User: The target is 7,8-dihydroneopterin aldolase from a Bacteroidota bacterium, possibly just one domain of it, and the binder is a 63-residue minibinder.

Target sequence: MVTIELEEIEFYAHHGCFDEERTIGTRFTVSLTIKARVDRAVDSDKLQDTIDYQQIVEITASEMKRPSNLLEHVAGRIASALMNSFPAIEKIKVKVSKMNPPLCCHTNKVSVCIQQSREKP

Starting binder: SEEVLSKMSQEELDELMNALGNAAMSLYRFAKKEGILNKETLEAVLELSRMSEETFEYYVAHR

A model of the two together, with the target as the first chain:
């Protein structure tokens, strides 16, 4: 079992419940922790024996382009899209962070982190 | 513009994209509250938003 981490992938996106968030857009990051059955790549040194990291980023970017009201929802879409695209993934953790959220408190970001595991046959 | 952006540090680009985004947000909220979110005002908001996004794209591409 191999762990693949993509940390703080940066996006400009329109997730949020408020009209201004949907209209204007803000900065986001996505962090992915992926546990996958790609142990063969450790010895083979072949791209086909692992998960192509560029494809992971492309799928994540595609989901980030479609606005969601909730960070939980976009995180769920990213997790599901990756789990469906790569059968070798056994478990995924998705952290979505919104920078400079419009809150009444003084905070730099709000993050939602979810986990999905592959359902056993 | 790319000419101006190319002369800025990564820290300056970060500050600029945030300032533009915050300005767009503030103008939108004010205009909506006062009932003056007309076509002209919305165009101004969207221009600030576009500039913020352009700055972000440059920042990411040249890190």
């Amino acid at each position: 079992m191999v762990t693949i981490e993509l940390e703080e992938i940066e996006f400009y996106a329109h997730h949020g419940c408020f009209d201004e968030e949907r209209t204007i857009g803000t900065r986001f990051t996505v962090s992915l922790t992926i546990k996958a059955r790609v142990d063969r790549a450790v010895d083979s040194d072949k791209l086909q024996d692992t998960i192509d990291y560029q494809q992971i980023v492309e799928i994540t970017a595609s989901e980030m382009k479609r606005p969601s009201n909730l960070l939980e929802h976009v995180a769920g879409r990213i997790a599901s899209a990756l789990m469906n695209s790569f059968p070798a993934i056994e478990k995924i953790k998705v952290k979505v962070s919104k920078m400079n959220p419009p809150l009444c408190c003084h905070t730099n970001k709000v993050s939602v982190c979810i986990q999905q595991s592959r359902e056993k046959p | 513009s790319e000419e101006v952006l190319s002369k800025m540090s990564q820290e300056e680009l970060d500050e600029l994209m945030n300032a533009l985004g915050n300005a767009a947000m503030s103008l939108y909220r004010f205009a909506k509250k006062e009932g003056i979110l007309n076509k002209e005002t919305l165009e101004a908001v969207l221009e600030l938003s576009r500039m913020s996004e352009e700055t972000f794209e440059y920042y990411v591409a040249h890190r």

What does the site look like?

Expert: The structures and binding outcomes here are all computed predictions, with no assay behind them. The target offers a helical stretch carrying Asp19, Glu20, Thr23 and Ile24, strands carrying Glu10, Phe11, Tyr12, Thr26 and Arg27, and a nearby patch around Asn100 and Pro101. The binder's second and third helices meet around target Ile24, with salt bridges on either side.

User: Binder Ala24, in the second helix, rests against target Ile24. Would you keep A24I or drop it?

Expert: Either way; predicted binding hardly shifts. The new isoleucine touches the same target residue, so the extra carbons seem to fit without adding much. The starting design remains the current lead.

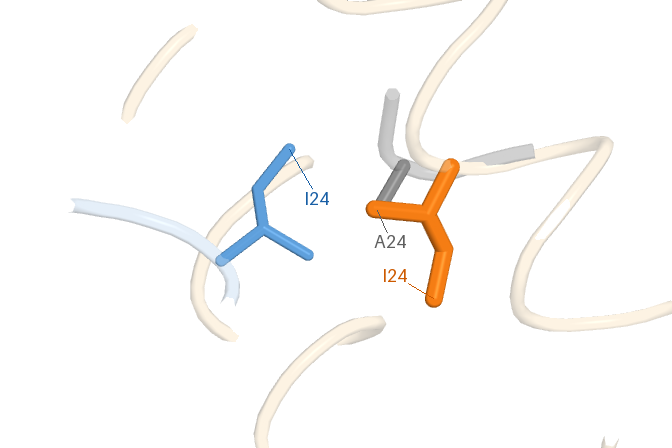
A24I beside target Ile24, with the old side chain gray, the new one orange and the target blue. Dashes in these pictures mark polar contacts in a single prediction; the text follows the consensus of the predictions, so the two can differ.

User: Binder Gly21, in the same helix, only grazes target Ile24. How does binding shift, if at all, with G21Y?

Expert: It shifts upward in the prediction, and this design becomes the current lead. The tyrosine lies against target Ile24, Thr26 and Asn100 and hydrogen-bonds to the Asn100 backbone, although binder Arg29 stops packing against target Glu20. A side chain here probably bridges space that glycine leaves empty.

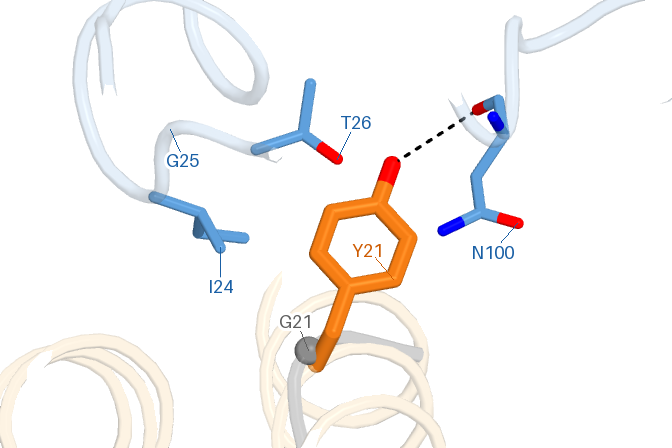
G21Y with target Ile24, Gly25, Thr26 and Asn100.

User: Binder Leu46, in the third helix, just brushes target Thr23. Explain what L46K does to binding.

Expert: It enhances predicted binding and joins G21Y in the current lead. The lysine settles against target Thr23, while binder Tyr28 loses its contact there. Lysine may suit this polar spot because its carbon chain can pack while its charged tip stays in water.

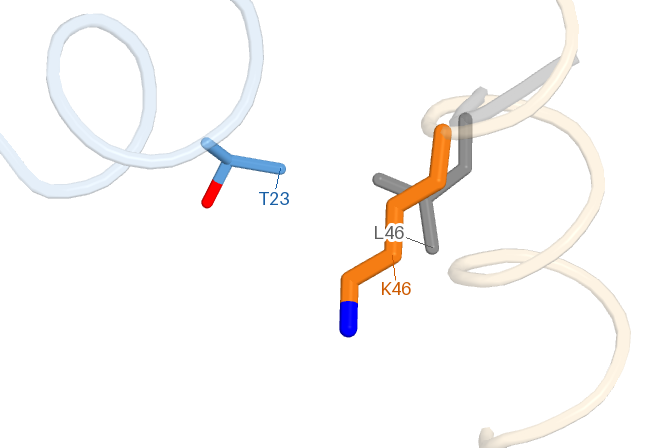
L46K with target Thr23.

User: Binder Ser49, in the third helix, touches target Ile24 and hydrogen-bonds to its backbone. Summarise the consequence of S49N.

Expert: Reduced binding is predicted, so serine stays. Asparagine still touches target Ile24 but hydrogen-bonds instead to Tyr12 and the Gly25 backbone. Binder Tyr21, Tyr28 and Ser52 also gain contacts, with target Gly25, Thr23 and Tyr12 respectively. Serine's compact fit and original hydrogen bond apparently outweigh all these additions.

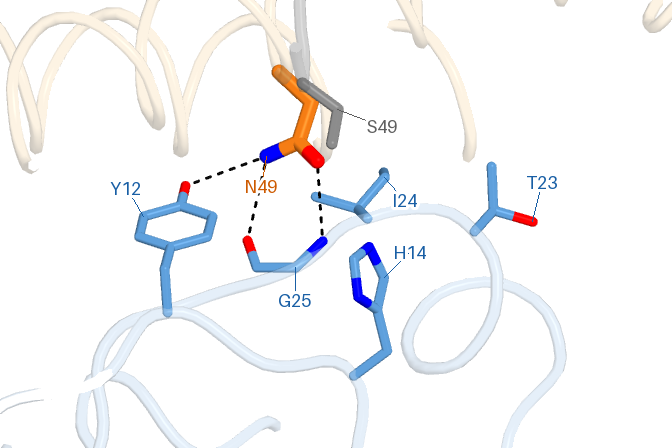
S49N with target Tyr12, Ile24 and Gly25.

User: Would you keep or drop S49H, which replaces that same serine against target Ile24?

Expert: Drop it; predicted binding suffers badly. No reliable bound arrangement emerges, so there are no new contacts to interpret. Taken with the asparagine result, this suggests that the position has little room for anything larger than serine.

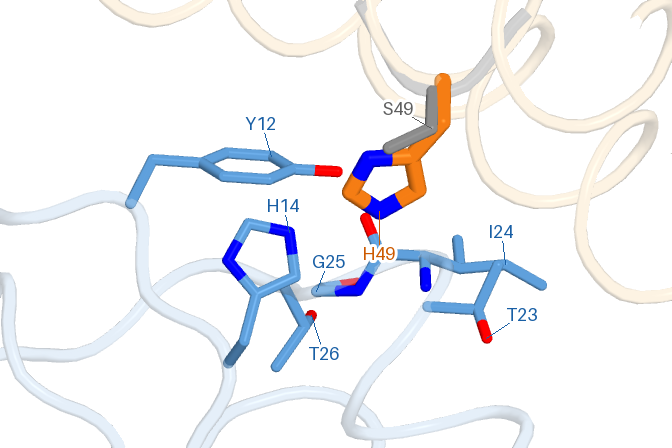
S49H overlaid on the current lead's pose, near target Tyr12, His14, Ile24 and Gly25.

User: Binder Ala44, in the third helix, has no lasting contact with the target. Does binding shift with A44I?

Expert: It shows no real shift in the prediction, and alanine stays. Isoleucine also fails to engage the target, so its added hydrophobic surface presumably has no partner there.

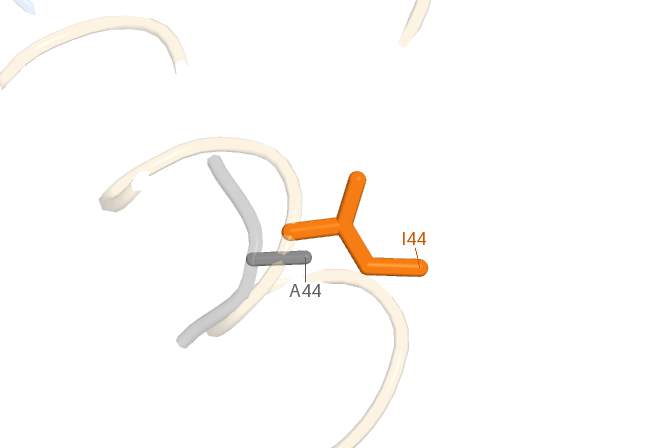
A44I, with no target residue near enough to draw.

User: Binder Ala19, in the second helix, also lacks a stable target contact. What does A19R do?

Expert: It leaves computed binding essentially unchanged and is not adopted. Arginine finds no consistent partner either. The site has acidic residues, but a positive charge probably needs to be placed near one to matter.

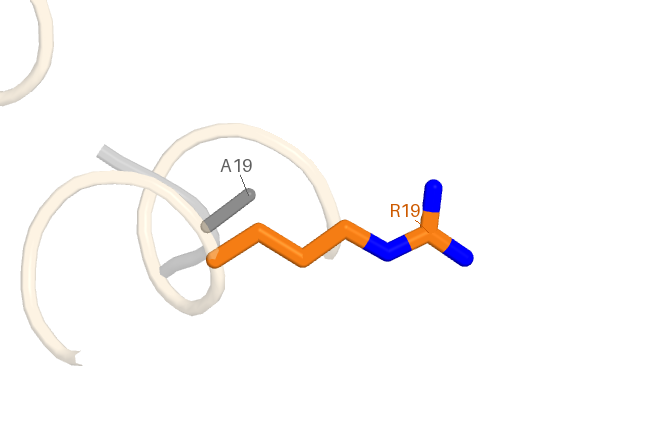
A19R, with no target residue within drawing range.

User: Binder Tyr21 contacts target Ile24, Thr26 and Asn100, including that backbone hydrogen bond. Sum up the effect of Y21N.

Expert: Roughly unaltered binding is predicted, and the current lead keeps tyrosine. Asparagine hydrogen-bonds to target Tyr12 and the Gly25 backbone, and binder Arg29 regains its packing against target Glu20. An aromatic ring therefore seems optional here, since a smaller polar residue does about as well through different contacts.

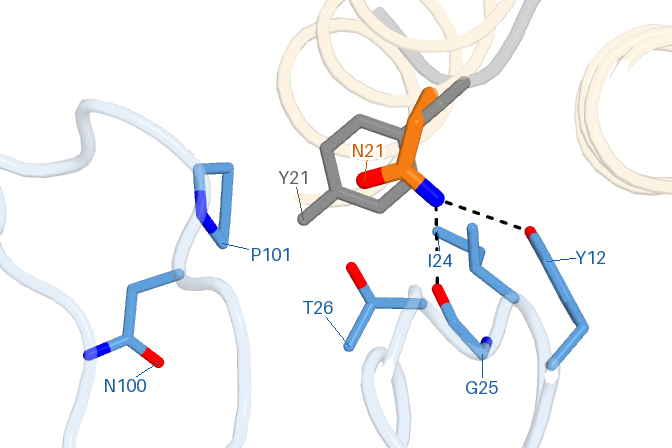
Y21N with target Tyr12, Ile24, Gly25, Thr26 and Asn100.

User: Binder Tyr28, in the second helix, lies across target Asp19, Glu20 and Ile24. Keep Y28Q or drop it?

Expert: Drop it; modelled binding suffers greatly. Glutamine retains only the contact with target Glu20. A new salt bridge from binder Lys32 to target Glu20 and a hydrogen bond from binder Ser52 to target Tyr12 do not compensate. The broad ring likely covers the target's helical stretch in a way a slim, flexible chain cannot.

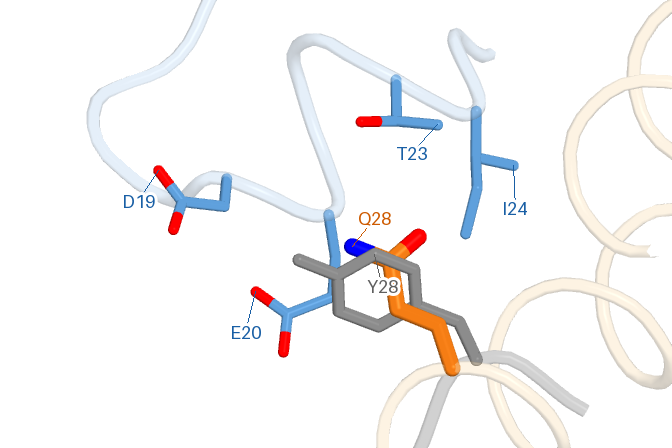
Y28Q with target Asp19, Glu20, Thr23 and Ile24.

User: Binder Glu53, in the third helix, leans on target Tyr12. Which way, if any, does E53Y move binding?

Expert: Downward, by prediction, so glutamate stays. The new ring still meets target Tyr12. Binder Asn18 gains a hydrogen bond to target Asn100, and binder Tyr21 and Tyr28 pick up target Gly25 and Thr23 respectively. These contacts do not explain the decline.

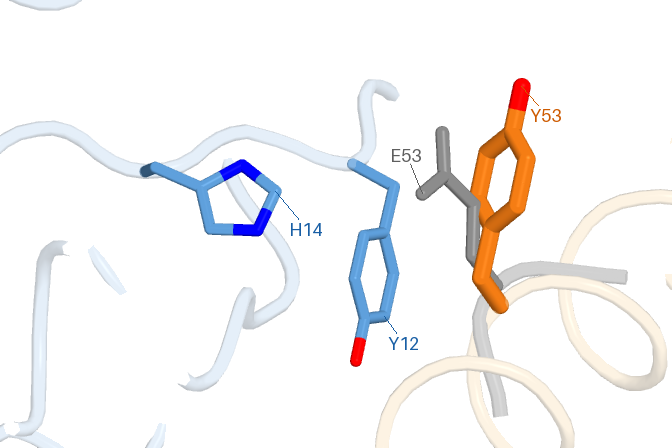
E53Y with target Tyr12 and His14.

User: Binder Tyr59, late in the third helix, skims target Glu10 and Arg27. Explain the effect of Y59K.

Expert: It leaves expected binding about where it is, and tyrosine stays. Lysine does form a salt bridge with target Glu10, but the cost of shedding water and restraining a flexible chain may cancel the gain.

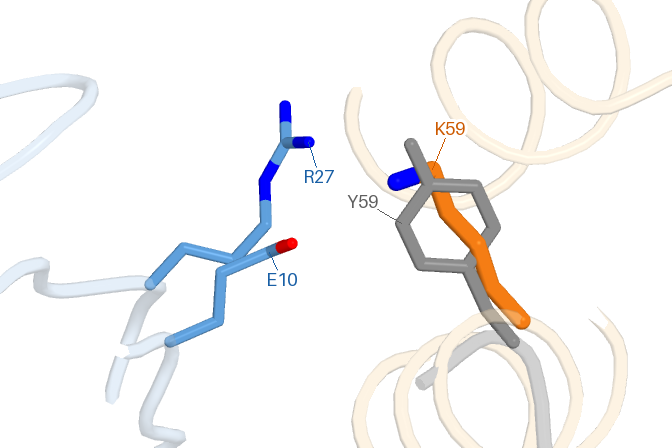
Y59K with target Glu10 and Arg27.

User: Binder Arg63, in the terminal loop, makes a salt bridge with target Glu10. What is the consequence of R63V?

Expert: Reduced predicted binding, so arginine is retained. Valine is short and uncharged and makes no persistent target contact, which points to the lost salt bridge as the likely cause.

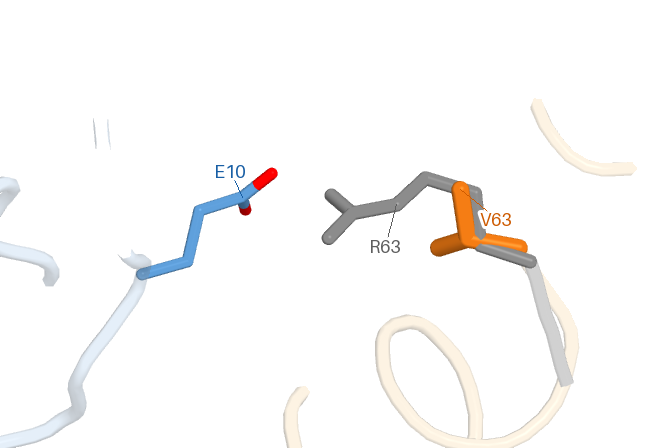
R63V with target Glu10.

User: In the current lead, Asn18 of the second helix lightly touches target Arg27 and Asn100. Would you keep N18D?

Expert: Either choice gives similar predicted binding, and asparagine stays. Aspartate forms a salt bridge with target Arg27. That arginine pairs with binder Asp14 from the outset, so another acidic partner may add little.

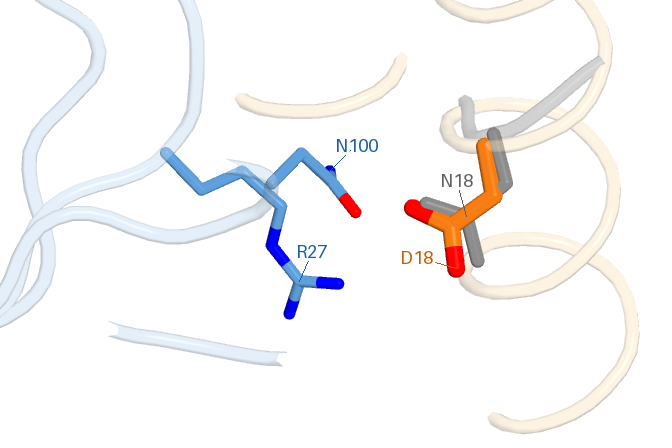
N18D with target Arg27 and Asn100.

User: Binder Phe56, in the third helix, covers target Glu10, Phe11, Tyr12 and Arg27. Can you tell me how binding responds to F56I?

Expert: It shifts sharply downward in the prediction, so phenylalanine stays. Isoleucine reaches target Tyr12 and Arg27 but loses Glu10 and Phe11, and a new hydrogen bond from binder Ser49 to target Tyr12 does not rescue it. A flat ring probably spans this strand surface better than a short, branched chain.

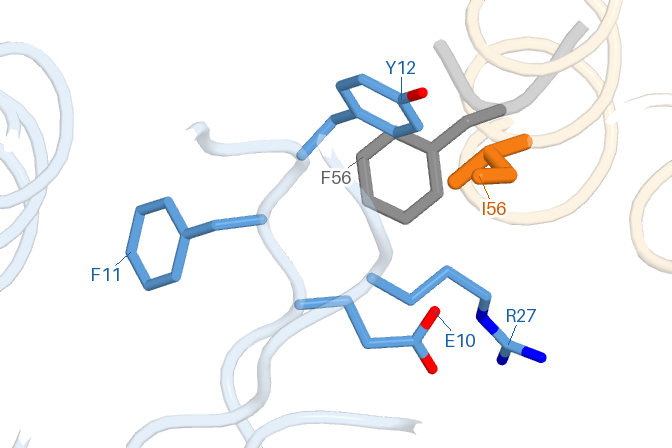
F56I with target Glu10, Phe11, Tyr12 and Arg27.

User: Back at binder Ala24, which sits against target Ile24, what does A24W do to binding?

Expert: It severely impairs predicted binding and is discarded. The binder can no longer be placed on the target with confidence. Since isoleucine is tolerated here, the likely limit is size, with tryptophan too bulky to let the surfaces meet.

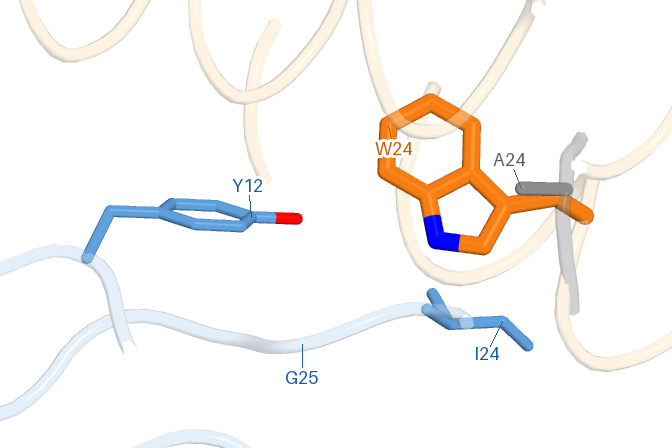
A24W overlaid on the current lead's pose, near target Tyr12, Ile24 and Gly25.

User: Binder Ser52, in the third helix, makes only glancing contact with target Tyr12. Summarise the consequence of S52L.

Expert: Greatly enhanced binding is predicted, making G21Y/L46K/S52L the current lead. Leucine presses against target Tyr12, and binder Tyr28 recovers its contact with target Thr23. The larger nonpolar side chain plausibly buries aromatic surface that serine leaves uncovered.

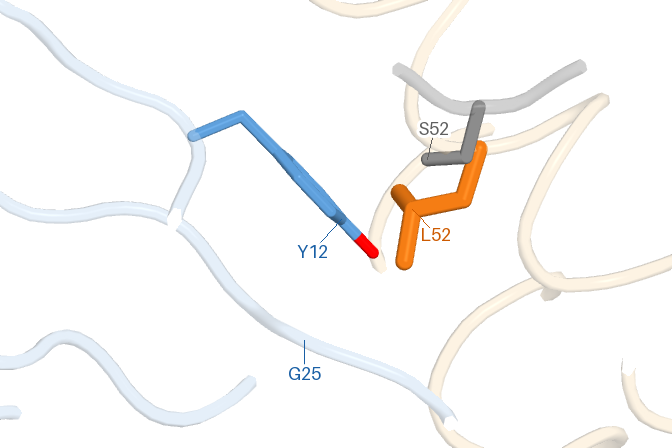
S52L with target Tyr12 and Gly25.

User: Binder Met8 sits in a loop without a regular target contact. Keep M8L or drop it?

Expert: Either way; computed binding is about the same, and methionine stays. Leucine does not engage the target either, as seems reasonable for a conservative substitution outside the interface.

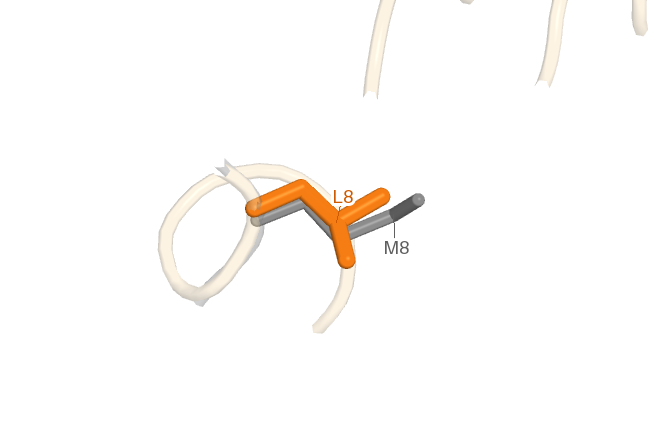
M8L, with no target residue close enough to show.

User: Binder Val60, near the end of the third helix, rests on target Glu10. How does binding shift, if at all, with V60Y?

Expert: The predicted shift is downward, so valine stays. Tyrosine also rests on target Glu10, and the contacts offer no clear explanation. The rigid ring may simply be awkward to accommodate.

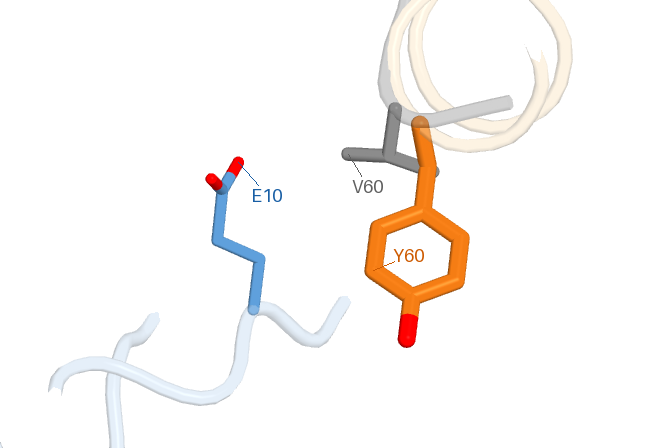
V60Y with target Glu10.

User: Explain what V60K does in place of that same valine on target Glu10.

Expert: It leaves predicted binding practically unchanged and is not carried forward. Lysine preserves the contact with target Glu10 and adds a hydrogen bond to its backbone. A flexible chain perhaps fits more easily than a ring, while the cost of ordering it offsets the new bond.

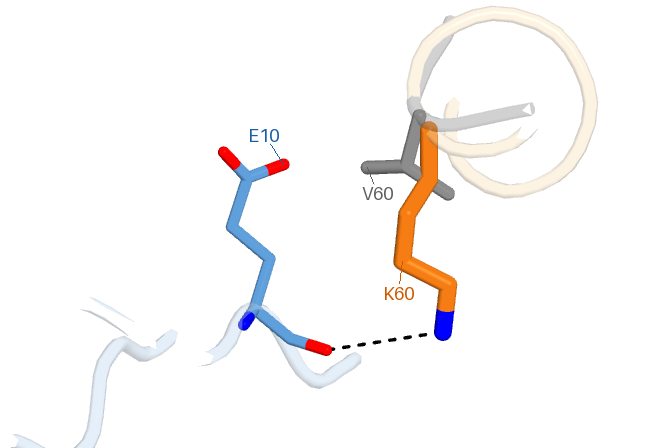
V60K with target Glu10.

User: Which design comes out best overall?

Expert: G21Y/L46K/S52L, which is predicted to bind far better than the starting design and has a confidently modelled interface.

Its sequence is: SEEVLSKMSQEELDELMNALYNAAMSLYRFAKKEGILNKETLEAVKELSRMLEETFEYYVAHR

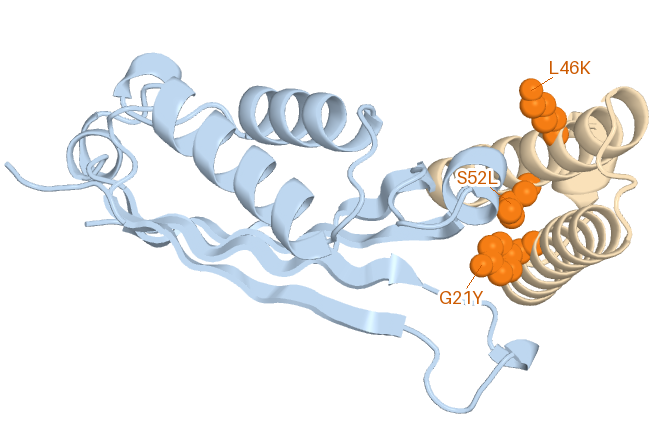
The whole final complex, with the target pale blue, the binder pale orange and the G21Y/L46K/S52L side chains as orange spheres.

User: What does this target want from a binder?

Expert: The predictions favor close packing around target Ile24 and Tyr12. On the binder, that means aromatic rings at Tyr28, over the target's helical stretch, and Phe56, over its strands, plus a nonpolar Leu52 against target Tyr12. Binder position 21 benefits from a side chain that reaches the target, whether tyrosine or asparagine, and position 46 prefers lysine to leucine. Binder Ala24, Met25, Val45 and Ser49 surround target Ile24, with the small serine hydrogen-bonding to its backbone.

Around that core, the predictions favor keeping binder Glu53 and the salt bridge from binder Arg63 to target Glu10. Binder Asp14 and Arg29 also pair with target Arg27 and Glu20 respectively, though no substitution tests their importance. Extra salt bridges from binder positions 18 or 59 bring no clear predicted gain, nor do substitutions outside the interface. The predictions argue against tryptophan at binder position 24, larger residues at 49, tyrosine at 53 or 60, and giving up the ring at 28 or 56.